Designing a minibinder against a short-chain dehydrogenase

The edge of a beta strand poses a mixed chemical problem. Its backbone offers hydrogen bonds that need a precisely aligned partner, while the side chains around it can be greasy, polar or charged. This site, on a short-chain dehydrogenase from Streptomyces sp. CB02923, has such a strand with helices and loops beside it, and a binder has to suit them all at once.

The target sequence, which may be one domain of the protein: MIEQNEEAHIVNTASLAGLLTGGSLYGATKTAVVSLSETVHLELVEGGRKPRISVLCPGLVDTKIYLSQRNRPARLSDAGTIPPGWSADEARHSFQKFGTRPRTIGNEVVRAIHEERFYVLTHPEYKEHIKHRMDCILTNENPTRLPPPGT

The starting design, a 90-residue minibinder: GYIFINDVSLVDEGDDGRFLVSTAVFFDDEDRVFTIFGEVDKDSAEEFEEKMVELIEEFMTDDSYTPEQFVEAIEEIAEEVVDDDDFFDD

This is the structural model for those sequences.
């Protein structure tokens, strides 16, 4: 009897803002997604299970591009596959979310799953900013922000 | 296999904030199965995320839990937190 959930992988979408200092209320919500996803991963590992969970941390620009294209989708599923039980509107919103921006993100998610990576960072140039947050904690310094990468 | 991508995205930063809650489902490499549930306020988005974390833990720790049952449970959570008037109809 093959267990179905061993073939599934869960990706929770957080944000780069959930890993950095000063992300406002939005950032606080996304920090919670990261923390809860880390908890599930640890509990699976400690329970002897394969932790098929990842957290995706896209940049704010990625999110804004999606939002700016969602108003007034004219038609959705001209030639696409609509799953049984899903409406054309459901497929349309998903295509708008993933079909114009997300081939690169979708490929990175699949690659991360294949490589068994938990953290999926679409903007690795911000790793020094993530490190800076931790450095402030470790050195007992008050929080500060680094300038954007490449400045 | 199945890949589930859960998302609660901020779509309007006004005083109350508005969030898009969604789950995208992928089967094998290229077959995609999508679910979008609609826009909600901040409290409903937080409720959705809390319930999703509990559901994910149940799914990942119960070997008899099928992906189809997981999708149905996600839809039940969405129906609980998304007002019918706020569901996308375009």
């Amino acid at each position: 009897m093959i267990e179905q959930n061993e073939e599934a992988h869960i990706v929770n979408t957080a944000s780069l803002a959930g890993l950095l200092t000063g992300g406002s209320l939005y950032g606080a919500t996304k920090t919670a997604v990261v923390s809860l996803s880390e908890t599930v991963h640890l509990e699976l590992v400690e329970g002897g299970r394969k932790p098929r969970i990842s957290v995706l941390c896209p940049g704010l620009v990625d999110t804004k591009i999606y939002l700016s294209q969602r108003n007034r989708p004219a038609r959705l599923s001209d030639a696409g596959t609509i799953p049984p039980g899903w409406s054309a509107d459901e497929a349309r919103h998903s295509f708008q979310k993933f079909g114009t921006r997300p081939r690169t993100i979708g490929n990175e998610v699949v690659r991360a799953i294949h490589e068994e990576r938990f953290y999926v960072l679409t903007h690795p140039e911000y790793k020094e900013h993530i490190k800076h947050r931790m450095d402030c904690i470790l050195t007992n310094e008050n929080p500060t922000r680094l300038p954007p990468p490449g400045t | 296999g199945y890949i589930f991508i859960n998302d609660v995205s901020l779509v309007d930063e006004g005083d109350d904030g508005r969030f898009l809650v969604s789950t995208a489902v992928f089967f094998d490499d290229e077959d995609r199965v999508f679910t979008i549930f609609g826009e909600v306020d901040k409290d409903s988005a937080e409720e959705f995320e809390e319930k999703m974390v509990e559901l994910i833990e149940e799914f990942m720790t119960d070997d008899s839990y099928t992906p189809e049952q997981f999708v149905e449970a996600i839809e039940e959570i969405a129906e609980e937190v998304v007002d019918d008037d706020d569901f996308f109809d375009d």

The binder's first strand pairs with target H9, V11 and T13, and its first helix lies against target I10, L36 and L44. Every complex here is a computed model, and every binding outcome is a prediction rather than a measurement. Each mutant is made from, and compared with, the template, meaning the best design so far.

What does M60L do? Binder M60, near the end of the first helix, rests against target L44 and R52.

Result: predicted binding is improved, and M60L enters the template. The pose shifts, with L60 touching target I10 and L44. A branched, less flexible side chain may fit better between these hydrophobic residues.

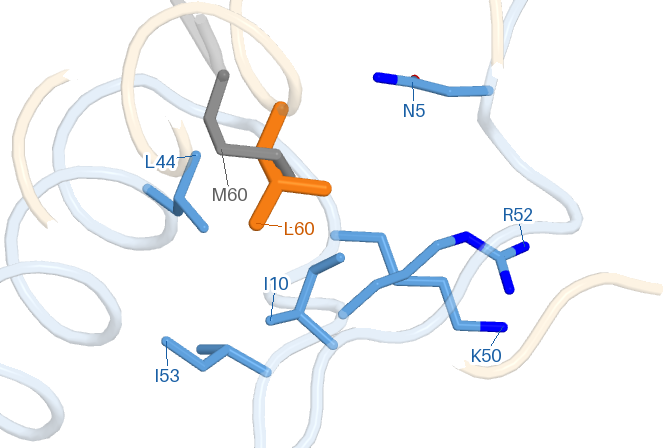
M60L near target I10, L44 and R52, with the old side chain in gray, the new in orange and target residues in blue. In every panel, a dashed line is a polar contact in that particular model; the text follows the consensus of the predictions, so the two can differ.

How do S22R and K42G fare together? Binder S22, in the second strand, has no steady target contact, while K42, in the first helix, touches target L25.

Result: the mutant underperforms in silico. R22 hydrogen bonds to target Y66 and lies against it and F98, but G42 loses L25. Glycine also tends to destabilize helices, so its cost may outweigh the new contacts.

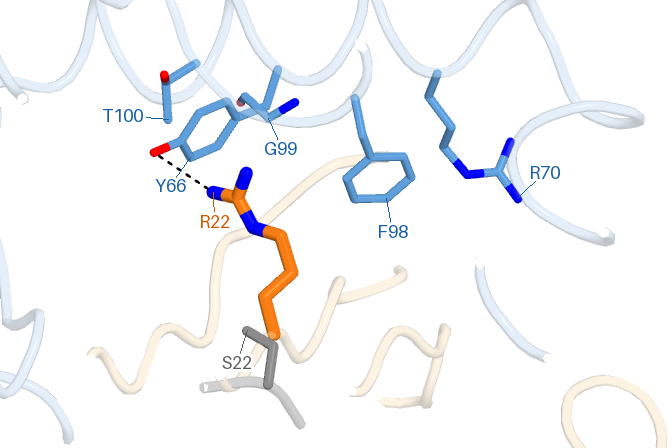
S22R near target Y66, R70 and F98.

What about E39Q? Binder E39 sits in the third strand and makes no lasting contact with the target.

Result: predicted affinity is much lower. The pose moves, and Q39 finds no partner either. The mutation removes a negative charge, but the contacts do not explain the loss.

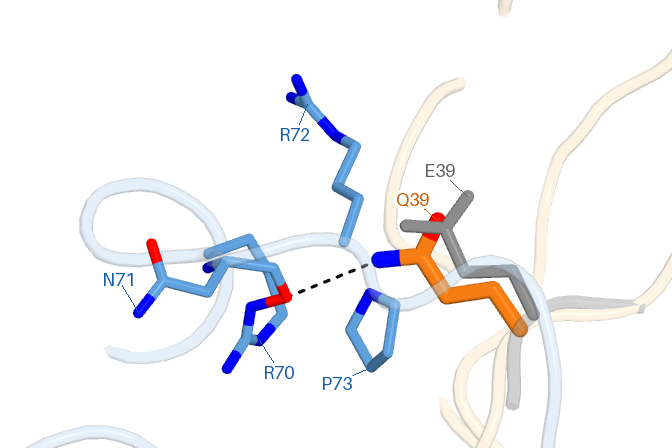
E39Q near target R70, R72 and P73, with the old binder laid onto the new pose.

What happens with V8Q and L60H? Binder V8, in the first strand, has a backbone hydrogen bond to target K30, and L60 meets target I10 and L44.

Result: predicted binding is sharply reduced. No reliable pose emerges. Polar histidine may suit those hydrophobic neighbors poorly, though either mutation could be responsible.

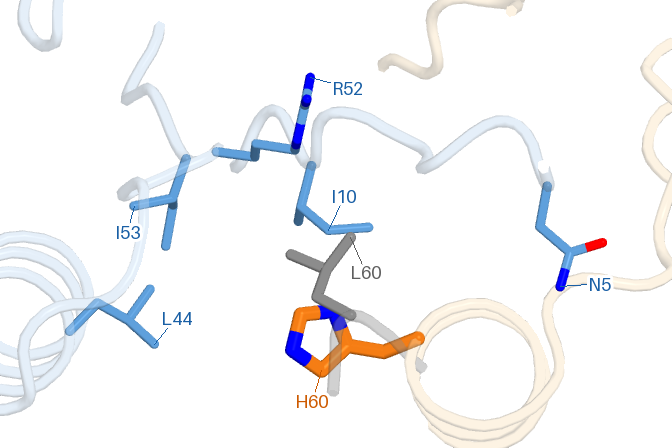
L60H near target I10, L44 and R52.

How does F4W compare? Binder F4 pairs its backbone with target H9 and V11 and leans on I10.

Result: it underperforms in silico by a wide margin. W4 keeps those contacts, but the binder shifts: its L60 gains a backbone hydrogen bond to target R52, while its Y2 loses one to target E7. The larger ring may disturb the alignment of the strands.

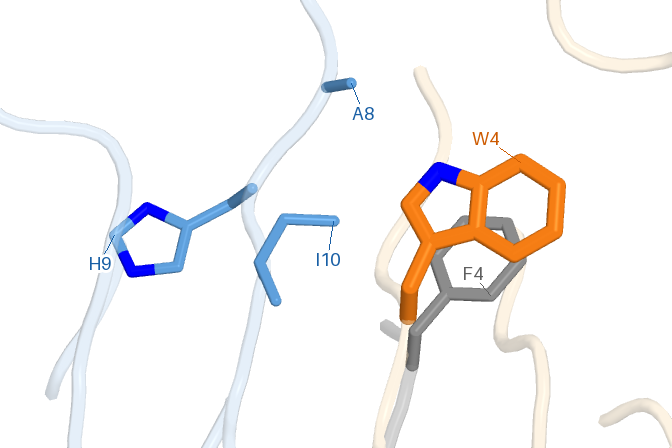
F4W beside target A8, H9 and I10.

What do D7L and E57D change? Binder D7, in the first strand, touches target T13 and forms a salt bridge with K30. Binder E57, in the first helix, sits near the like charge of target E43.

Result: the pair is predicted to weaken binding greatly. L7 keeps T13 but loses the salt bridge, and D57 only grazes target V40. The missing charge pair is a plausible cause, although the mutations are not tested separately.

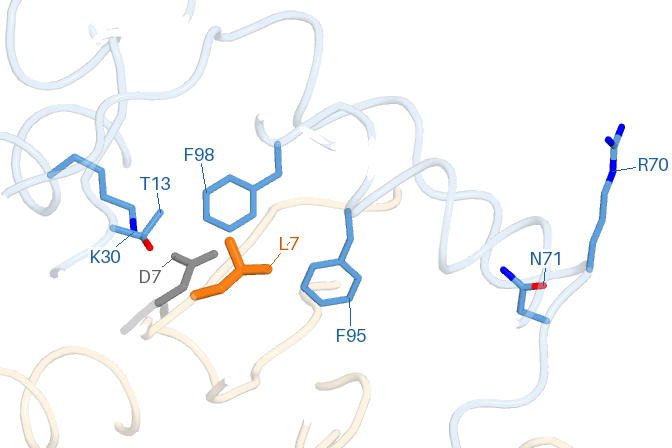
D7L near target T13 and K30.

What is the effect of I56L? Binder I56, in the first helix, presses against target I10.

Result: predicted affinity is far lower, and the binder cannot be placed with confidence. Leucine matches isoleucine in size and is similarly greasy, which suggests that side-chain shape matters here.

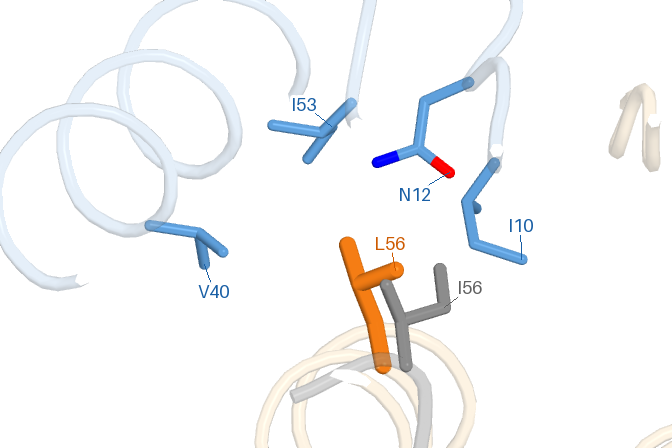
I56L near target I10, N12 and V40.

How about I56W with F88M? Binder I56 contacts target I10, while F88, in the terminal loop, just brushes target L76 and H93.

Result: predicted binding is reduced. W56 reaches target I10 and N12, M88 has no steady partner, and binder S9 gains a hydrogen bond to target K30. Accommodating the bulky ring may cost more than these contacts return, but F88M could also contribute.

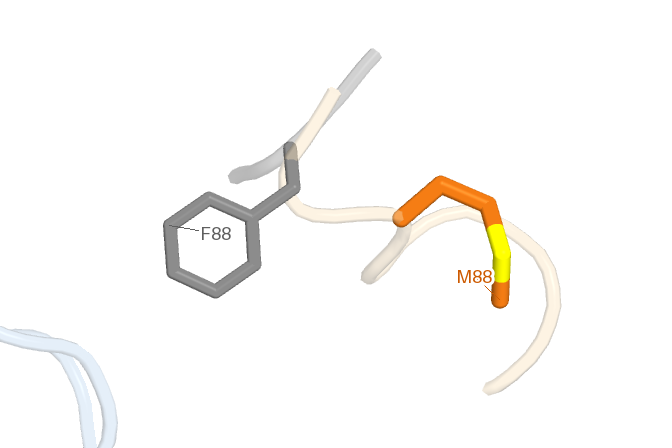
F88M, with the old binder laid onto the new pose and no target residue close enough to draw.

What comes of F26Y and A45L? Neither binder F26, in the second strand, nor A45, in the first helix, consistently touches the target.

Result: the mutant outperforms the template in silico, and both mutations are kept. Binder Y26 still lacks a steady contact, and L45 lightly touches target T29. In the shifted pose, binder F19 meets target T29 and binder V53 meets target V40. The benefit may come from this reseating, with neither mutation isolated as its source.

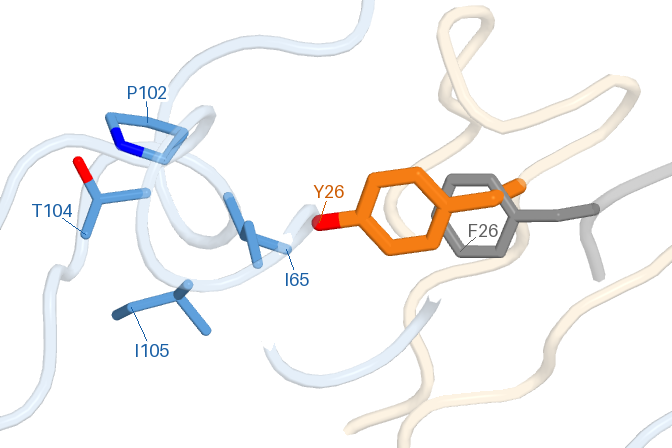
F26Y near target P102, T104 and I105.

What does T61Y do? Binder T61 ends the first helix, lying against target R49 and sharing a backbone hydrogen bond with it.

Result: it is predicted to weaken binding severely. The model gives no dependable pose. A large ring may not fit where compact threonine approaches the target loop.

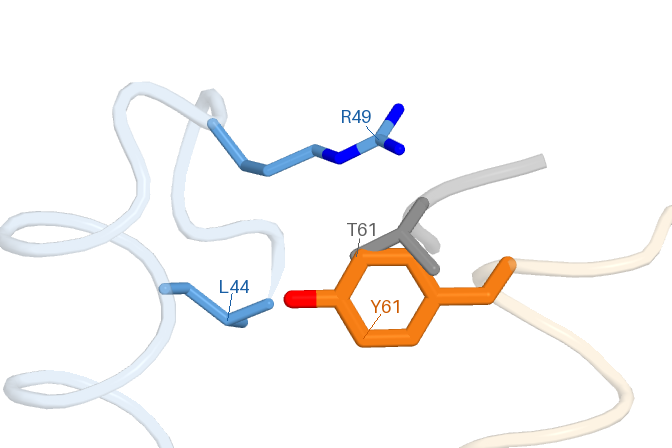
T61Y near target L44 and R49.

How do Y2W and L60K perform? Binder Y2 pairs its backbone with target E7 and H9 and touches A8. Binder L60 now nestles among target I10, L44 and R52.

Result: predicted affinity is much lower, with the pose left uncertain. A charge in that largely hydrophobic spot is probably costly, in keeping with the L60H mutant, but both cases include a second mutation.

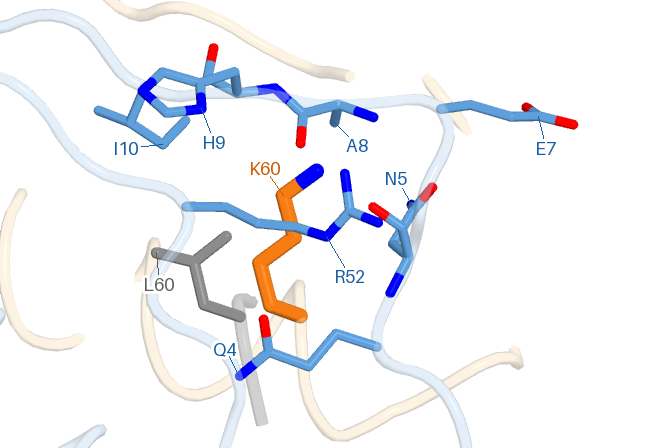
L60K near target N5, I10 and R52, with the mutant laid onto the earlier design's pose.

What about F4Y with F87Y? Binder F4 lies against target A8 and I10 while pairing with H9 and V11. Binder F87, in the terminal loop, has no regular partner.

Result: predicted binding is greatly reduced. The pose shifts, yet Y4 retains the same contacts and Y87 gains none. Burying a hydroxyl at position 4 might be unfavorable, but the contacts offer no explanation.

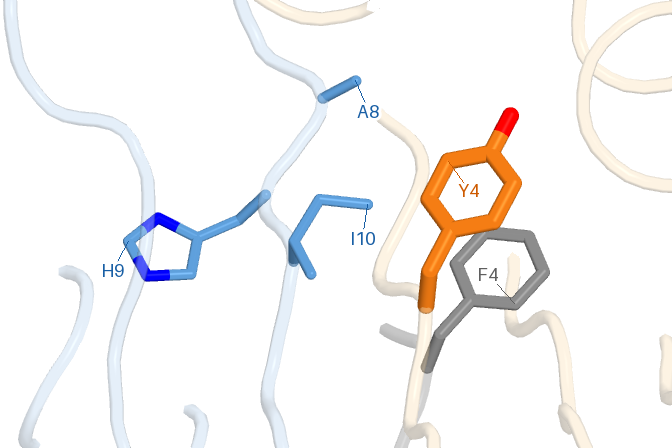
F4Y beside target A8, H9 and I10.

And F4L with V33L? Binder F4 has those same strand contacts, while V33, in a loop, does not steadily engage the target.

Result: this mutant underperforms heavily in silico and yields no trustworthy pose. Taken with the tryptophan and tyrosine mutants, it suggests a preference for phenylalanine at position 4, although only F4W is tested alone.

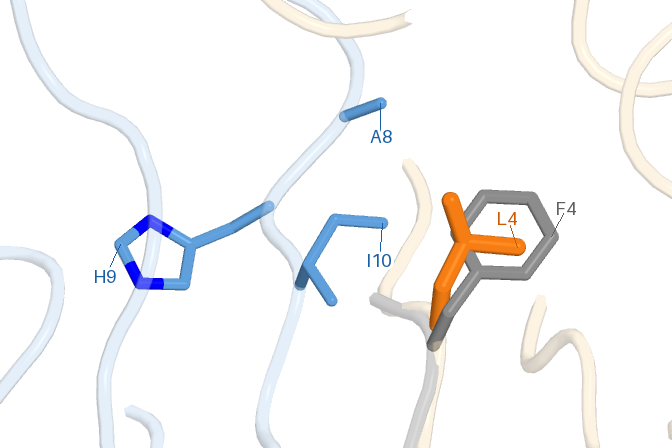
F4L beside target A8, H9 and I10, with the mutant laid onto the earlier design's pose.

What follows from E39F and E75W? Binder E39, in the third strand, and E75, in the second helix, both lack steady target contacts.

Result: predicted affinity is far lower, and the binder's placement is unresolved. Trading charges for aromatic rings may upset the binder's own fold or its overall electrostatics. As with E39Q, direct contacts do not account for it.

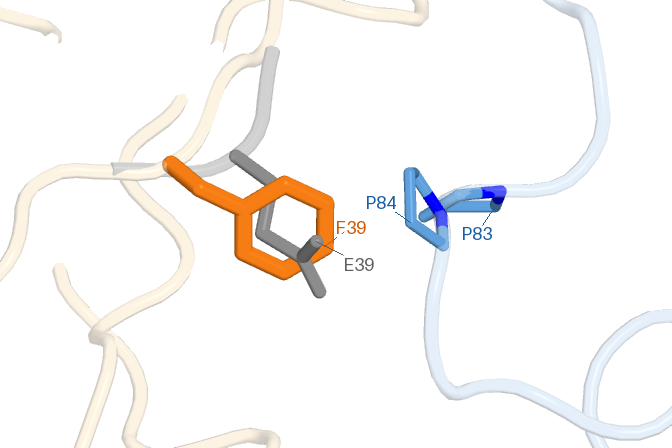
E39F near target P83 and P84.

How does L10P fare? Binder L10, in the first strand, rests on target Y26.

Result: it is predicted to strengthen binding and joins the template. P10 stays on target Y26 as the pose adjusts, while binder F34 gains target F95 and binder V53 loses target V40. Proline often disrupts strands, but this one lies beyond the stretch paired with the target, where it may usefully stiffen the chain.

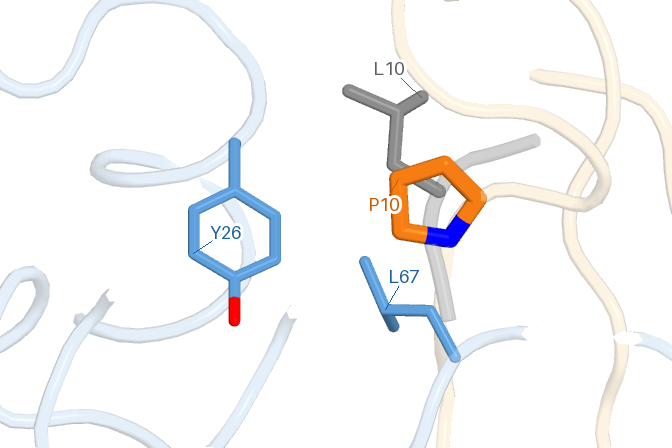
L10P near target Y26 and L67.

What happens with F27V and T61E? Binder F27, in the second strand, has no stable target contact, and T61 makes its backbone hydrogen bond to target R49.

Result: predicted binding is strongly reduced. E61 only skims target L44 and R49, without the hydrogen bond, and V27 finds no partner. Binder I3 and Y26 lose target I105, and binder F34 loses target F95. T61Y makes position 61 a suspect, though shrinking F27 could also loosen the binder's fold.

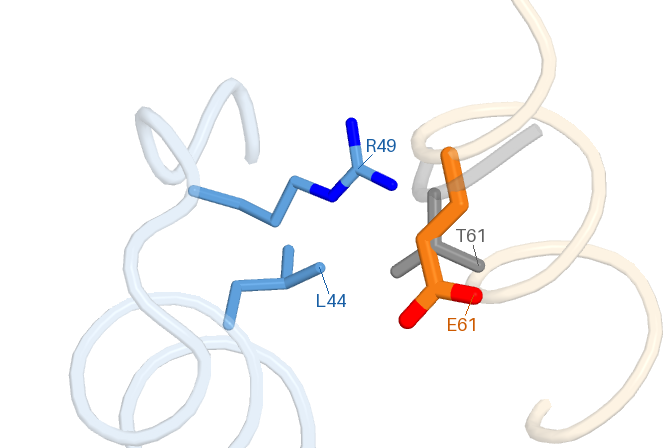
T61E near target L44 and R49.

What do I56Q and F88Y do? Binder I56 sits against target I10, and F88 has no persistent contact in this template.

Result: predicted affinity is higher, and both mutations carry forward. Q56 keeps target I10 and adds a hydrogen bond to N12, while Y88 remains unengaged. Binder E57 settles against target E43, though binder Y2, F34 and F59 lose their packing with target A8, F95 and I10, respectively. Glutamine's unbranched stem and amide tip may suit this mixed surface better than leucine or tryptophan, but a contribution from F88Y cannot be excluded.

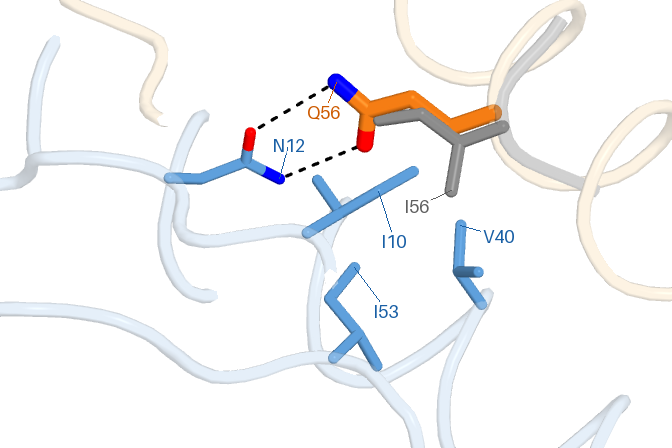
I56Q near target I10, N12 and V40.

What is the effect of E57T? Binder E57 touches target V40 and E43, placing like charges close together.

Result: predicted binding is essentially unchanged, so the template stays. T57 still touches target E43, binder Q56 gains target V40, and binder K42 loses target L25. Any relief from repulsion may be offset by altered packing.

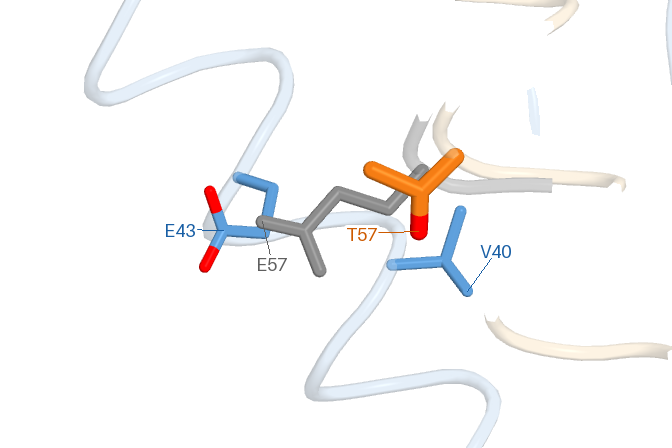
E57T near target V40 and E43.

The best design overall carries L10P, F26Y, A45L, I56Q, M60L and F88Y. It far outperforms the starting design in silico, and its interface is predicted with confidence.

Its sequence: GYIFINDVSPVDEGDDGRFLVSTAVYFDDEDRVFTIFGEVDKDSLEEFEEKMVELQEEFLTDDSYTPEQFVEAIEEIAEEVVDDDDFYDD

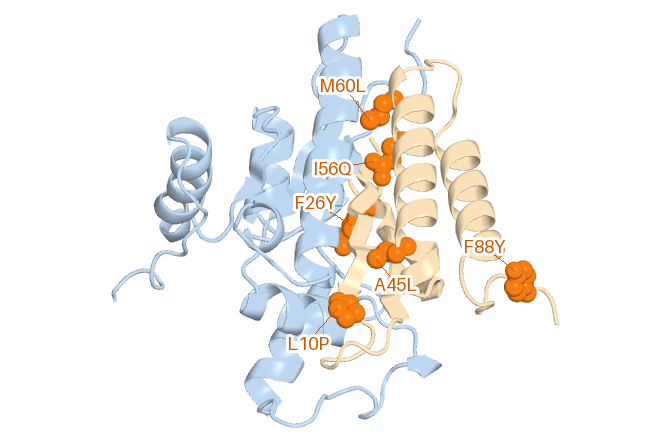
The final complex, with the target in pale blue, the binder in pale orange and side chains that differ from the start as orange spheres.

The predictions favor a binder whose Y2, F4 and N6 pair their backbones with target H9, V11 and T13. Along that strand they prefer phenylalanine at 4 beside target I10, proline at 10 against target Y26, and probably aspartate at 7 for its salt bridge to target K30.

On the binder's first helix, they favor leucine at 60 against target I10 and L44, compact threonine at 61 by target R49, and apparently glutamine at 56, which can both touch target I10 and hydrogen bond to N12. Binder Y26 and L45 are favored as a pair and end up against target I105 and T29, respectively. Position 57 accepts glutamate or threonine.

The predictions argue against resizing binder F4, placing leucine at 56 or enlarging T61. With less certainty, they disfavor polar or charged residues at 60, tryptophan at 56 and glycine at 42. They also favor keeping binder E39, so a residue with no steady target contact should not be assumed free to change.